A tryptophan, the second of an adjacent pair in one helix, is the landmark of this site on the protein annotated as Pathogenicity locus. The binder is a 126-residue nanobody, numbered sequentially along its chain, as is the target. Every structure and every statement about binding here comes from computational prediction, with nothing measured.

Target sequence, possibly one domain of the protein: MKRKIELKDLYSVGEATLRDFALLGIKTVSQLKKKNARSLYVKLSKIIGQKLDPCVEDVFSAAIAQARNPALPKEQRNWWYWSKIRKLRKF

Starting nanobody: QVQLVESGGGLVQAGGSLRLSCAVSGRTLGRYAVGWFRQAPGKEREFVATIRWSDGKTLYADSVKGRFTISRDTAKNMVFLQMNSLKIEDTALYYCAVTFGDNLDALVPEEAYQYWGQGTQVTVSS

Predicted structure:
């Protein structure tokens, strides 16, 4: 029987991001499917009490995209892909 | 809010050694990684090495493996690049850079690094 995909299995998600998810109350990939990256960023910033680097949101975007699409192309699993998307949306 | 200052560059004979330093200020969380990049005249900037701050995990470009060592001093918020067995082709402007992203198991392109130093020149002569 195949193992269920866990947060630690997601591309772009390392130890720092796993700690962020724990602070946000996110324990499973299924929970992540329903989340919005900007909302998580804002919530995390409030929990920590300071503004975070924008790339933290980009990691969340990569993680959410993978949760929603197990066949996500490899390029889109990298958080720096989402950095480019975020910067383009500002214009 | 992060500032980076490189030092330790200079002129060295082939086969010699140099140690570059990068002082990191404005650090807010223990979740960043520091990378070294280099740019030779007329060439694209290329990845050299990176170190993850939380656990010290390192990654190197193939061209420098076994010759260069990246390390950190957590008490001083400094990152070092020890460069041994230097070759003429190592001549470049060396930059340190910081990313607050995650996942350092693959080569991370320069677009993933958001804060950059001004660079320090390394010149290797025959």
């Amino acid at each position: 029987m195949k193992r269920k995909i866990e947060l630690k299995d997601l591309y772009s998600v390392g130890e720092a991001t796993l700690r962020d998810f724990a602070l946000l109350g996110i324990k499973t990939v299924s929970q992540l499917k329903k989340k919005n990256a900007r909302s998580l960023y804002v919530k995390l910033s409030k929990i920590i009490g300071q503004k975070l680097d924008p790339c933290v949101e980009d990691v969340f975007s990569a993680a959410i995209a993978q949760a929603r699409n197990p066949a996500l192309p490899k390029e889109q699993r990298n958080w720096w892909y989402w950095s480019k998307i975020r910067k383009l949306r500002k214009f | 809010q992060v500032q980076l200052v490189e030092s330790g560059g200079g002129l060295v004979q082939a086969g010699g050694s140099l140690r570059l330093s990068c002082a990191v200020s404005g650090r807010t969380l223990g979740r960043y990684a520091v990378g070294w990049f280099r740019q030779a005249p007329g060439k694209e900037r290329e990845f050299v090495a990176t170190i993850r701050w939380s656990d010290g995990k390192t990654l190197y470009a193939d061209s420098v493996k076994g010759r260069f060592t990246i390390s950190r001093d957590t008490a001083k918020n400094m990152v070092f690049l020890q460069m041994n067995s230097l070759k003429i082709e190592d001549t470049a402007l060396y930059y340190c850079a910081v990313t607050f992203g995650d996942n350092l198991d693959a080569l991370v392109p320069e677009e993933a690094y958001q804060y950059w130093g001004q660079g320090t020149q390394v010149t290797v002569s025959s």

That tryptophan is the target's Trp80, and at the start the binder's CDR3 rests on it through Val108, Pro109 and Ala112. Also in CDR3, Phe100 lies against the target's Asp53 and Cys55, and Asp102 hydrogen-bonds to the backbone of the target's Gly14 and Thr17. From CDR1, Arg31 forms a salt bridge with the target's Asp20. This design is the first baseline, and each variant is built on and compared with the baseline of the moment.

G30S+F100M+Q114M scores level with the baseline and is not kept. The flexible Met100 gives up the phenylalanine's contact with the target's Asp53 but reaches Val56 and Trp79. Met114 touches the target's Cys55 as glutamine did, and Ser30 in CDR1 finds no lasting partner. The binder's Arg27 and Tyr32 engage Asp53 while its Ala112 leaves Trp79, for no net predicted gain.

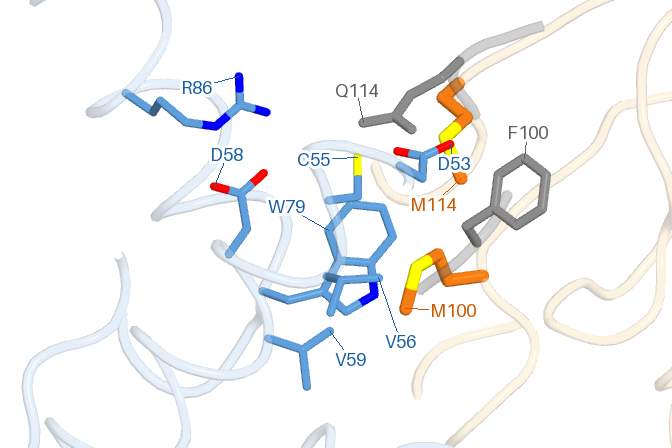
F100M and Q114M near the target's Cys55, Val56 and Trp79, with old side chains gray, new ones orange and target residues blue. Dashes in these pictures mark polar contacts in a single prediction; the description keeps to bonds found in a majority of the models.

R31L+F100M+G101Y underperforms in silico, and no reliable binding mode emerges. Leucine cannot keep the salt bridge to the target's Asp20, and tyrosine adds a ring where Gly101 only grazed the target's Cys55, Val59 and Trp79. Since Met100 was tolerated before, the other substitutions are the likelier causes.

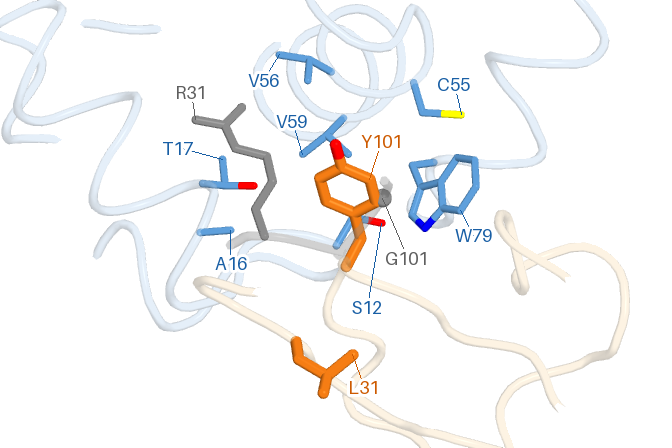
G101Y and R31L, with the target's Ala16, Cys55, Val59 and Trp79.

R31Y+G101Q+P109V is expected to reduce affinity sharply. The complex is too uncertain to read new contacts from. The variant again removes the charge at 31 and enlarges 101, and it also takes away the rigid proline that sat on the target's Trp80.

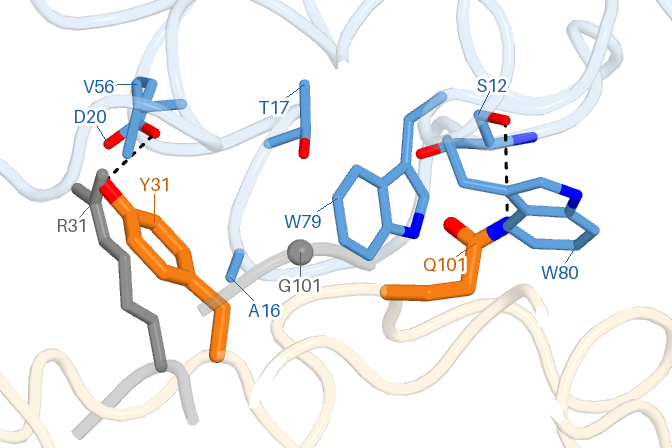
R31Y and G101Q beside the target's Ala16, Asp20 and Trp79.

D102F+P109K+Y115K scores far below the baseline, with no dependable placement on the target. Phenylalanine cannot accept the backbone hydrogen bonds that Asp102 did. Lysines replace both the proline on the target's Trp80 and the tyrosine bonded to its Asp53, so any of these changes could be responsible.

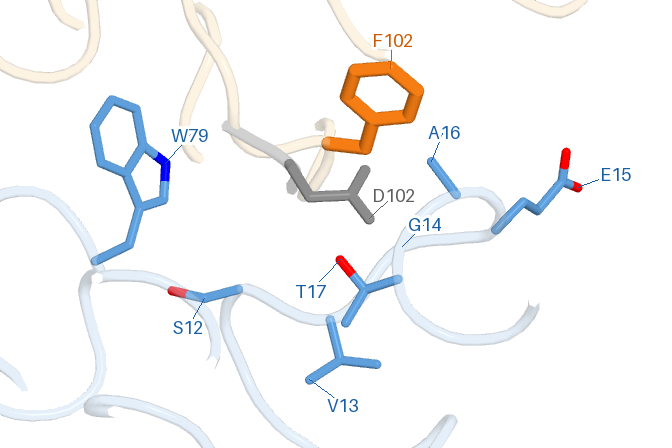
D102F at the target's Gly14, Glu15, Ala16 and Thr17.

G30S+F100M+G101D outperforms the baseline in silico by a wide margin and replaces it. The nanobody shifts on the target. Met100 lies against the target's Asp53, Cys55 and Val56, and the binder's Arg27 and Tyr32 gain a salt bridge and a hydrogen bond to Asp53. Asp102 loses its bond to the target's Gly14 and settles against Glu15, while Ser30 brushes Arg19.

The first variant shared G30S and F100M without benefit, which points to G101D, although that variant also carried Q114M. Asp101 only skims the target's Ser12, Trp79 and Trp80 here, so its own contacts do not explain the gain.

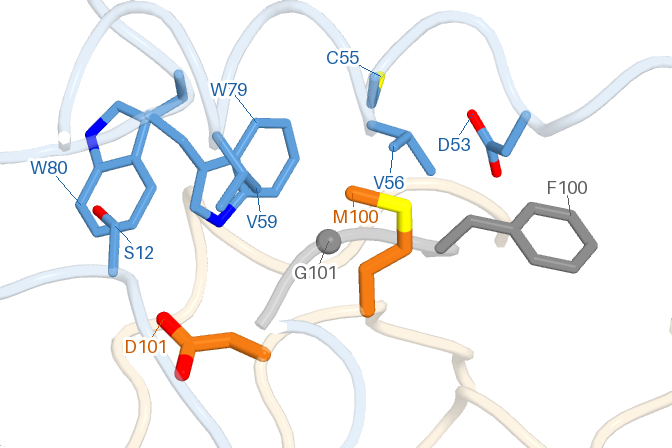
F100M and G101D among the target's Ser12, Cys55, Val56, Trp79 and Trp80.

D55E+D102S+V108T is expected to enhance affinity, and all three substitutions carry forward. Ser102 moves to the target's Ser12, giving up the aspartate's hydrogen bonds to the backbone of Glu15 and Ala16. Thr108 meets the target's Trp80, which valine had stopped touching, and Glu55 in CDR2 makes only glancing contact with Glu15. Met100 trades the target's Asp53 for Trp79.

In this new baseline, Asp101 holds the bonds to Glu15 and Ala16. These target residues begin a helix, where exposed backbone NH groups suit a carboxylate. One aspartate may serve there better than two neighbors that repel each other, though no substitution is isolated.

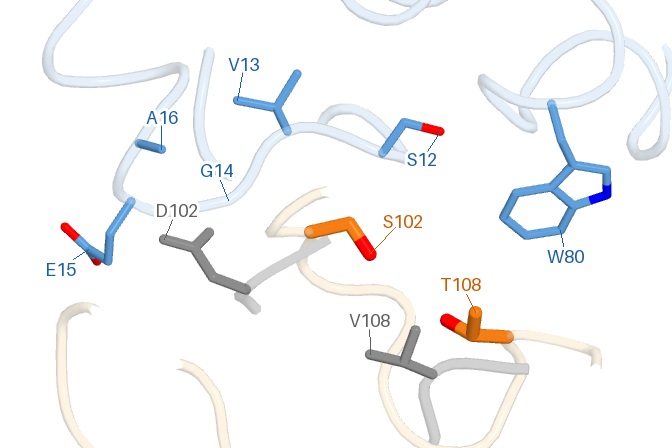
D102S and V108T, with the target's Ser12, Glu15, Ala16 and Trp80.

With R27I+M100V+Y115E, the design scores far below the baseline. Ile27 and Glu115 both lose touch with the target's Asp53, erasing a salt bridge and a hydrogen bond. The shorter Val100 keeps the target's Cys55 and Trp79 but misses Val56. Both polar pairing and hydrophobic reach suffer, and either may matter.

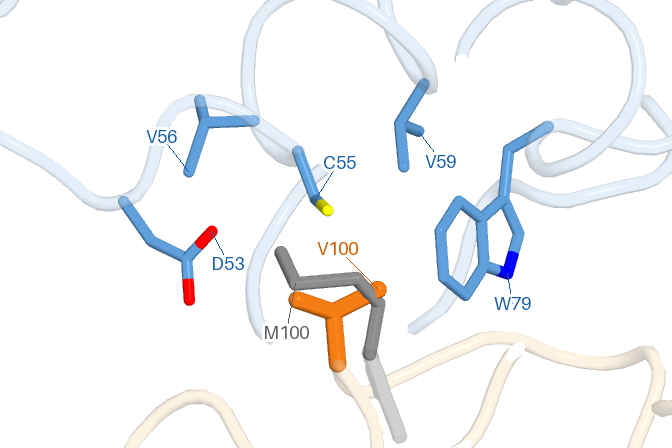
M100V near the target's Cys55, Val56 and Trp79.

D101N+S102A+P109T underperforms heavily in silico. Ala102 still touches the target's Ser12, and Thr109 its Trp80. Asn101 stays against the target's Ala16 but loses the backbone hydrogen bonds, and the binder's Asn103 lets go of the target's Lys8 and Val13. Because asparagine is nearly the shape of aspartate, the negative charge may be what the helix end needs.

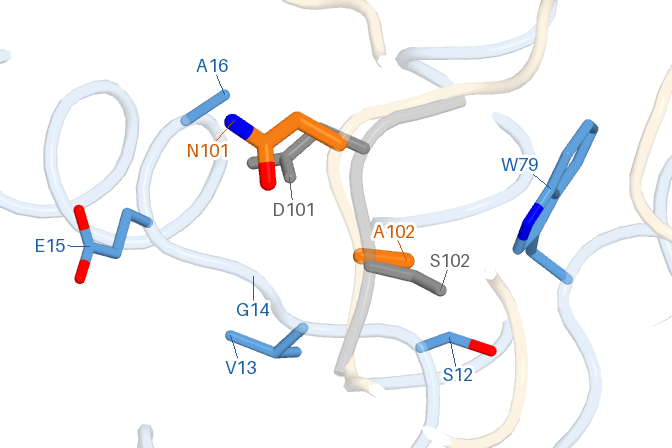
D101N and S102A by the target's Ser12, Gly14, Glu15 and Ala16.

A large drop in affinity is expected for S30G+S102D+T108V, which yields no trustworthy pose. It alters residues that met the target's Arg19, Ser12 and Trp80, and it puts a second carboxylate back beside Asp101. An earlier baseline accommodated both Asp102 and Val108, so their cost probably depends on context.

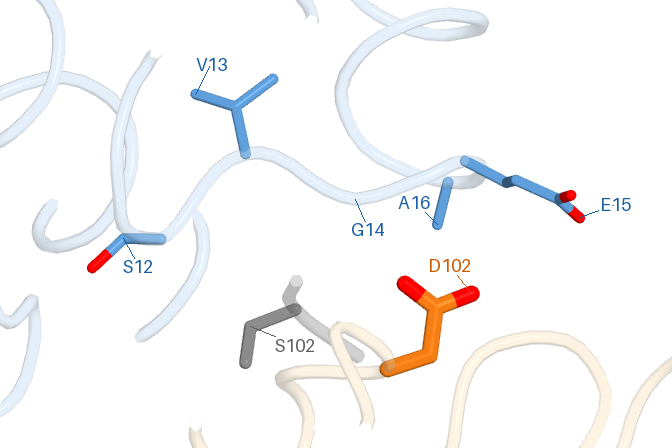
S102D alongside the target's Ser12, Gly14 and Glu15.

R27K+Y32R+D101L scores far below the baseline, and its docking is uncertain. Lys27 and Arg32 could in principle pair with the target's Asp53, as the residues they replace did. Leu101, however, has no side-chain oxygen to offer the backbone of the target's Glu15 and Ala16, making it a plausible cause.

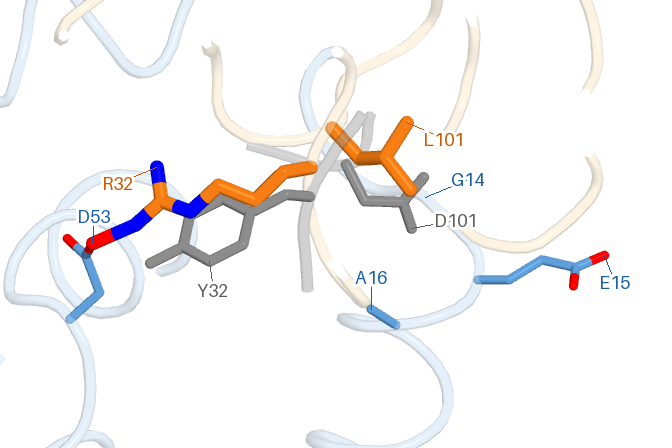
D101L and Y32R, with the target's Glu15, Ala16 and Asp53.

For R31K+D101W+S102T, affinity is expected to fall steeply, and no convincing complex forms. Lysine keeps the charge of Arg31 but lacks the flat guanidinium tip of a side chain that paired with the target's Asp20 while lying on Leu52 and Val56. With a bulky indole replacing Asp101 and a branch added at 102, this says little about lysine alone.

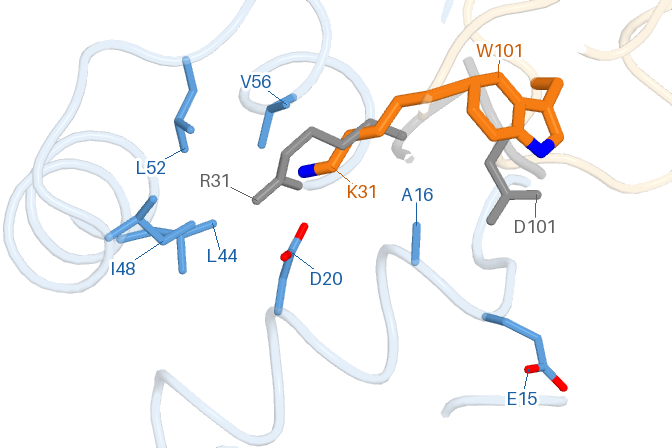
R31K and D101W near the target's Glu15, Ala16, Asp20 and Val56.

R31S+L104I+T108K underperforms severely in silico, leaving the binding mode unresolved even with Asp101 intact. Serine is too short and too neutral to stand in for Arg31. Isoleucine reshapes a CDR3 residue that nestled among the target's Tyr11, Ser12 and Trp80, and lysine brings a charge to where Thr108 met that tryptophan.

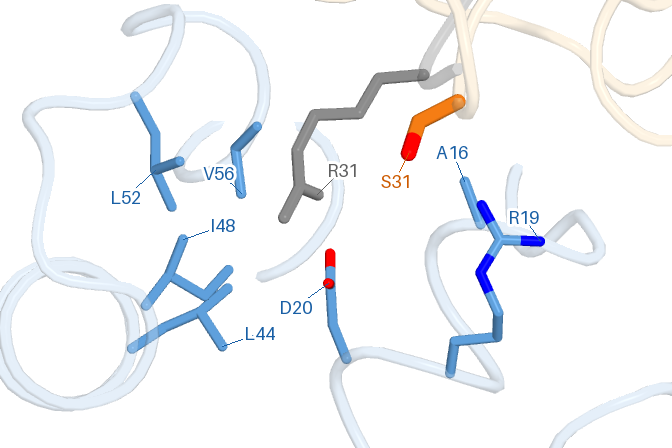
R31S, laid onto the baseline's pose, with the target's Asp20, Leu52 and Val56.

M100R+S102T+T108Y scores well below the baseline, a large loss. Arg100 retains the target's Cys55 and Trp79 but misses Val56, and its charge probably suits this nonpolar patch poorly. Tyr108 fails to hold the target's Trp80 despite its aromatic ring. Thr102 gains a hydrogen bond to the backbone of the target's Ser12, so an added bond need not mean a better design.

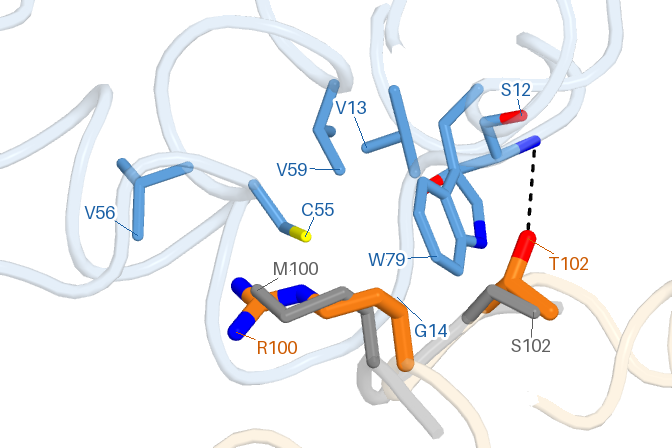
M100R and S102T, with the target's Ser12, Cys55, Val56 and Trp79.

S30G+E55D+Q114R outperforms the baseline in silico and takes its place. Near the end of CDR3, Arg114 keeps the glutamine's contact with the target's Trp79 while dropping Asp53 and Cys55; arginine often lies well against an indole. The binder's Ser102 gains a bond to the backbone of the target's Ser12, and Ala106 reaches Tyr11 and Trp80.

The other substitutions restore starting residues. Gly30 gives up a backbone bond to the target's Arg19, and Asp55 sits near the like-charged Glu15. Neither looks helpful, so the gain may come from Arg114 or the resettled CDR3, but the contacts cannot decide.

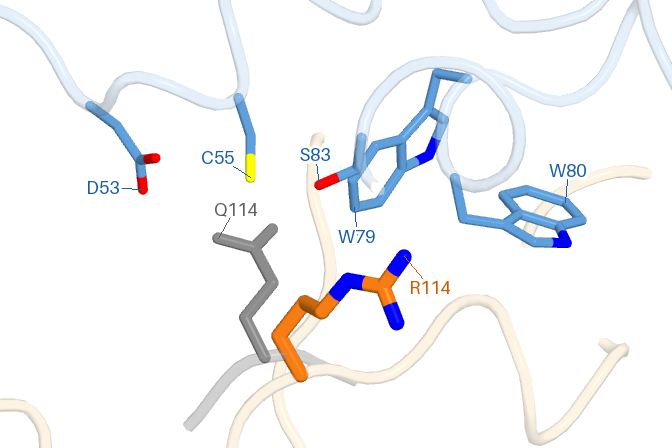
Q114R near the target's Asp53, Cys55, Trp79 and Trp80.

D101Y+N103T+D105A is expected to reduce affinity greatly, and the nanobody finds no clear position. Besides removing the carboxylate at the helix end, it changes Asn103, which bonded to the backbone of the target's Ser12. Asp105 bonded to the target's Tyr11 through its own backbone, which alanine could in principle still do.

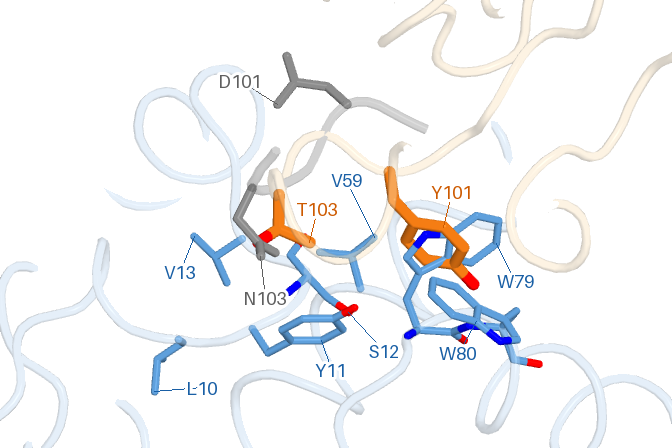
D101Y and N103T, laid onto the baseline's pose, by the target's Tyr11, Ser12 and Trp79.

M100F+D101G+S102D scores far below the baseline and gives no credible pose. It returns the heart of CDR3 to its starting sequence, undoing Met100 on the target's hydrophobic patch, Asp101 at the helix end and Ser102 at the target's Ser12. The result suggests that this stretch holds much of the improvement.

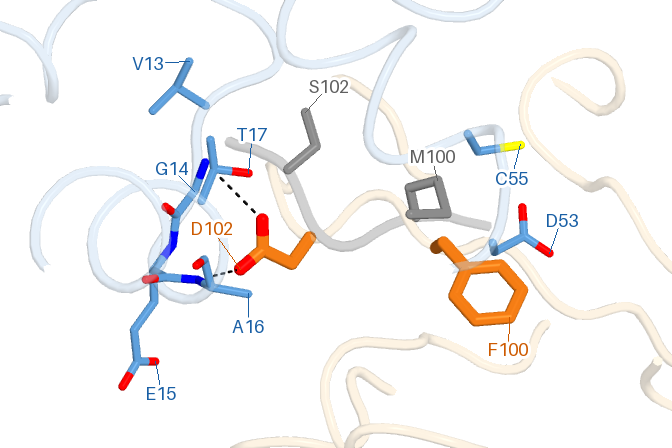
S102D and M100F, with the target's Gly14, Ala16, Asp53 and Cys55.

In silico, S102T+N103Y+A112G underperforms by a long way, and its interface cannot be read with confidence. Threonine at 102 has already proved able to bond to the target's Ser12. Suspicion therefore leans toward Tyr103, a large ring replacing a compact hydrogen-bonding amide, or Gly112, which lacks the methyl that touched the target's Trp80.

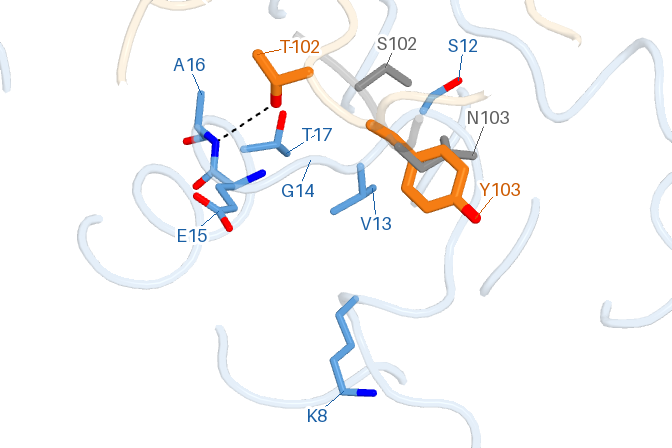
N103Y and S102T beside the target's Lys8, Ser12 and Val13.

R31Y+T99M+S102N is expected to reduce affinity substantially, again without a well-defined complex. Tyr31 cannot form the salt bridge to the target's Asp20. Met99 lengthens a residue that hardly reached the target's Trp79, and Asn102 enlarges the serine bonded to its Ser12.

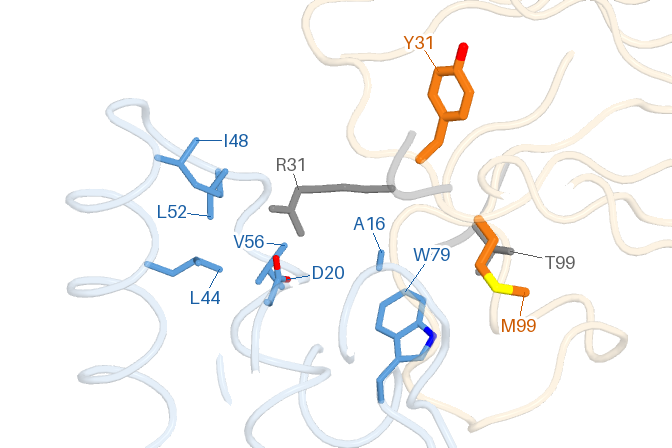
R31Y and T99M, laid onto the baseline's pose, with the target's Asp20, Val56 and Trp79.

The best design overall is the baseline set by S30G+E55D+Q114R. It differs from the start by F100M+G101D+D102S+V108T+Q114R, scores far above it and has a confidently predicted interface.

Final nanobody: QVQLVESGGGLVQAGGSLRLSCAVSGRTLGRYAVGWFRQAPGKEREFVATIRWSDGKTLYADSVKGRFTISRDTAKNMVFLQMNSLKIEDTALYYCAVTMDSNLDALTPEEAYRYWGQGTQVTVSS

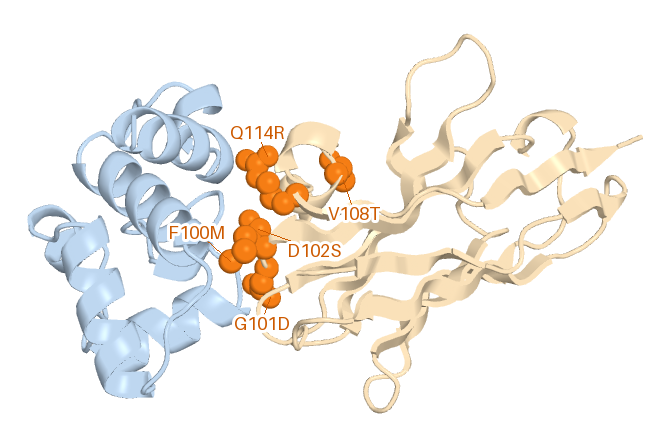
The whole final complex, with the target pale blue, the binder pale orange and side chains that differ from the start as orange spheres.

The predictions favor a binder with aspartate at 101, accepting hydrogen bonds from the backbone of the target's Glu15 and Ala16, followed by serine at 102 and asparagine at 103 along the target's Tyr11 and Ser12. They favor a flexible, uncharged methionine at 100 spanning the target's Cys55, Val56 and Trp79, with Arg114 also on Trp79 and the compact Ala106, Pro109 and Ala112 around Trp80. In CDR1, Arg31 answers the target's Asp20, and Arg27 and Tyr32 its Asp53.

The changes to avoid are loss of Arg31, neutral or bulky residues at 101, a second aspartate at 102, valine or arginine at 100, and large side chains at 108. These changes were always made alongside others, so each is a lead to test singly. The binder's positions 30 and 55 appear more permissive, although Asp55 remains close to the target's Glu15, a possible repulsion that the final design leaves unresolved.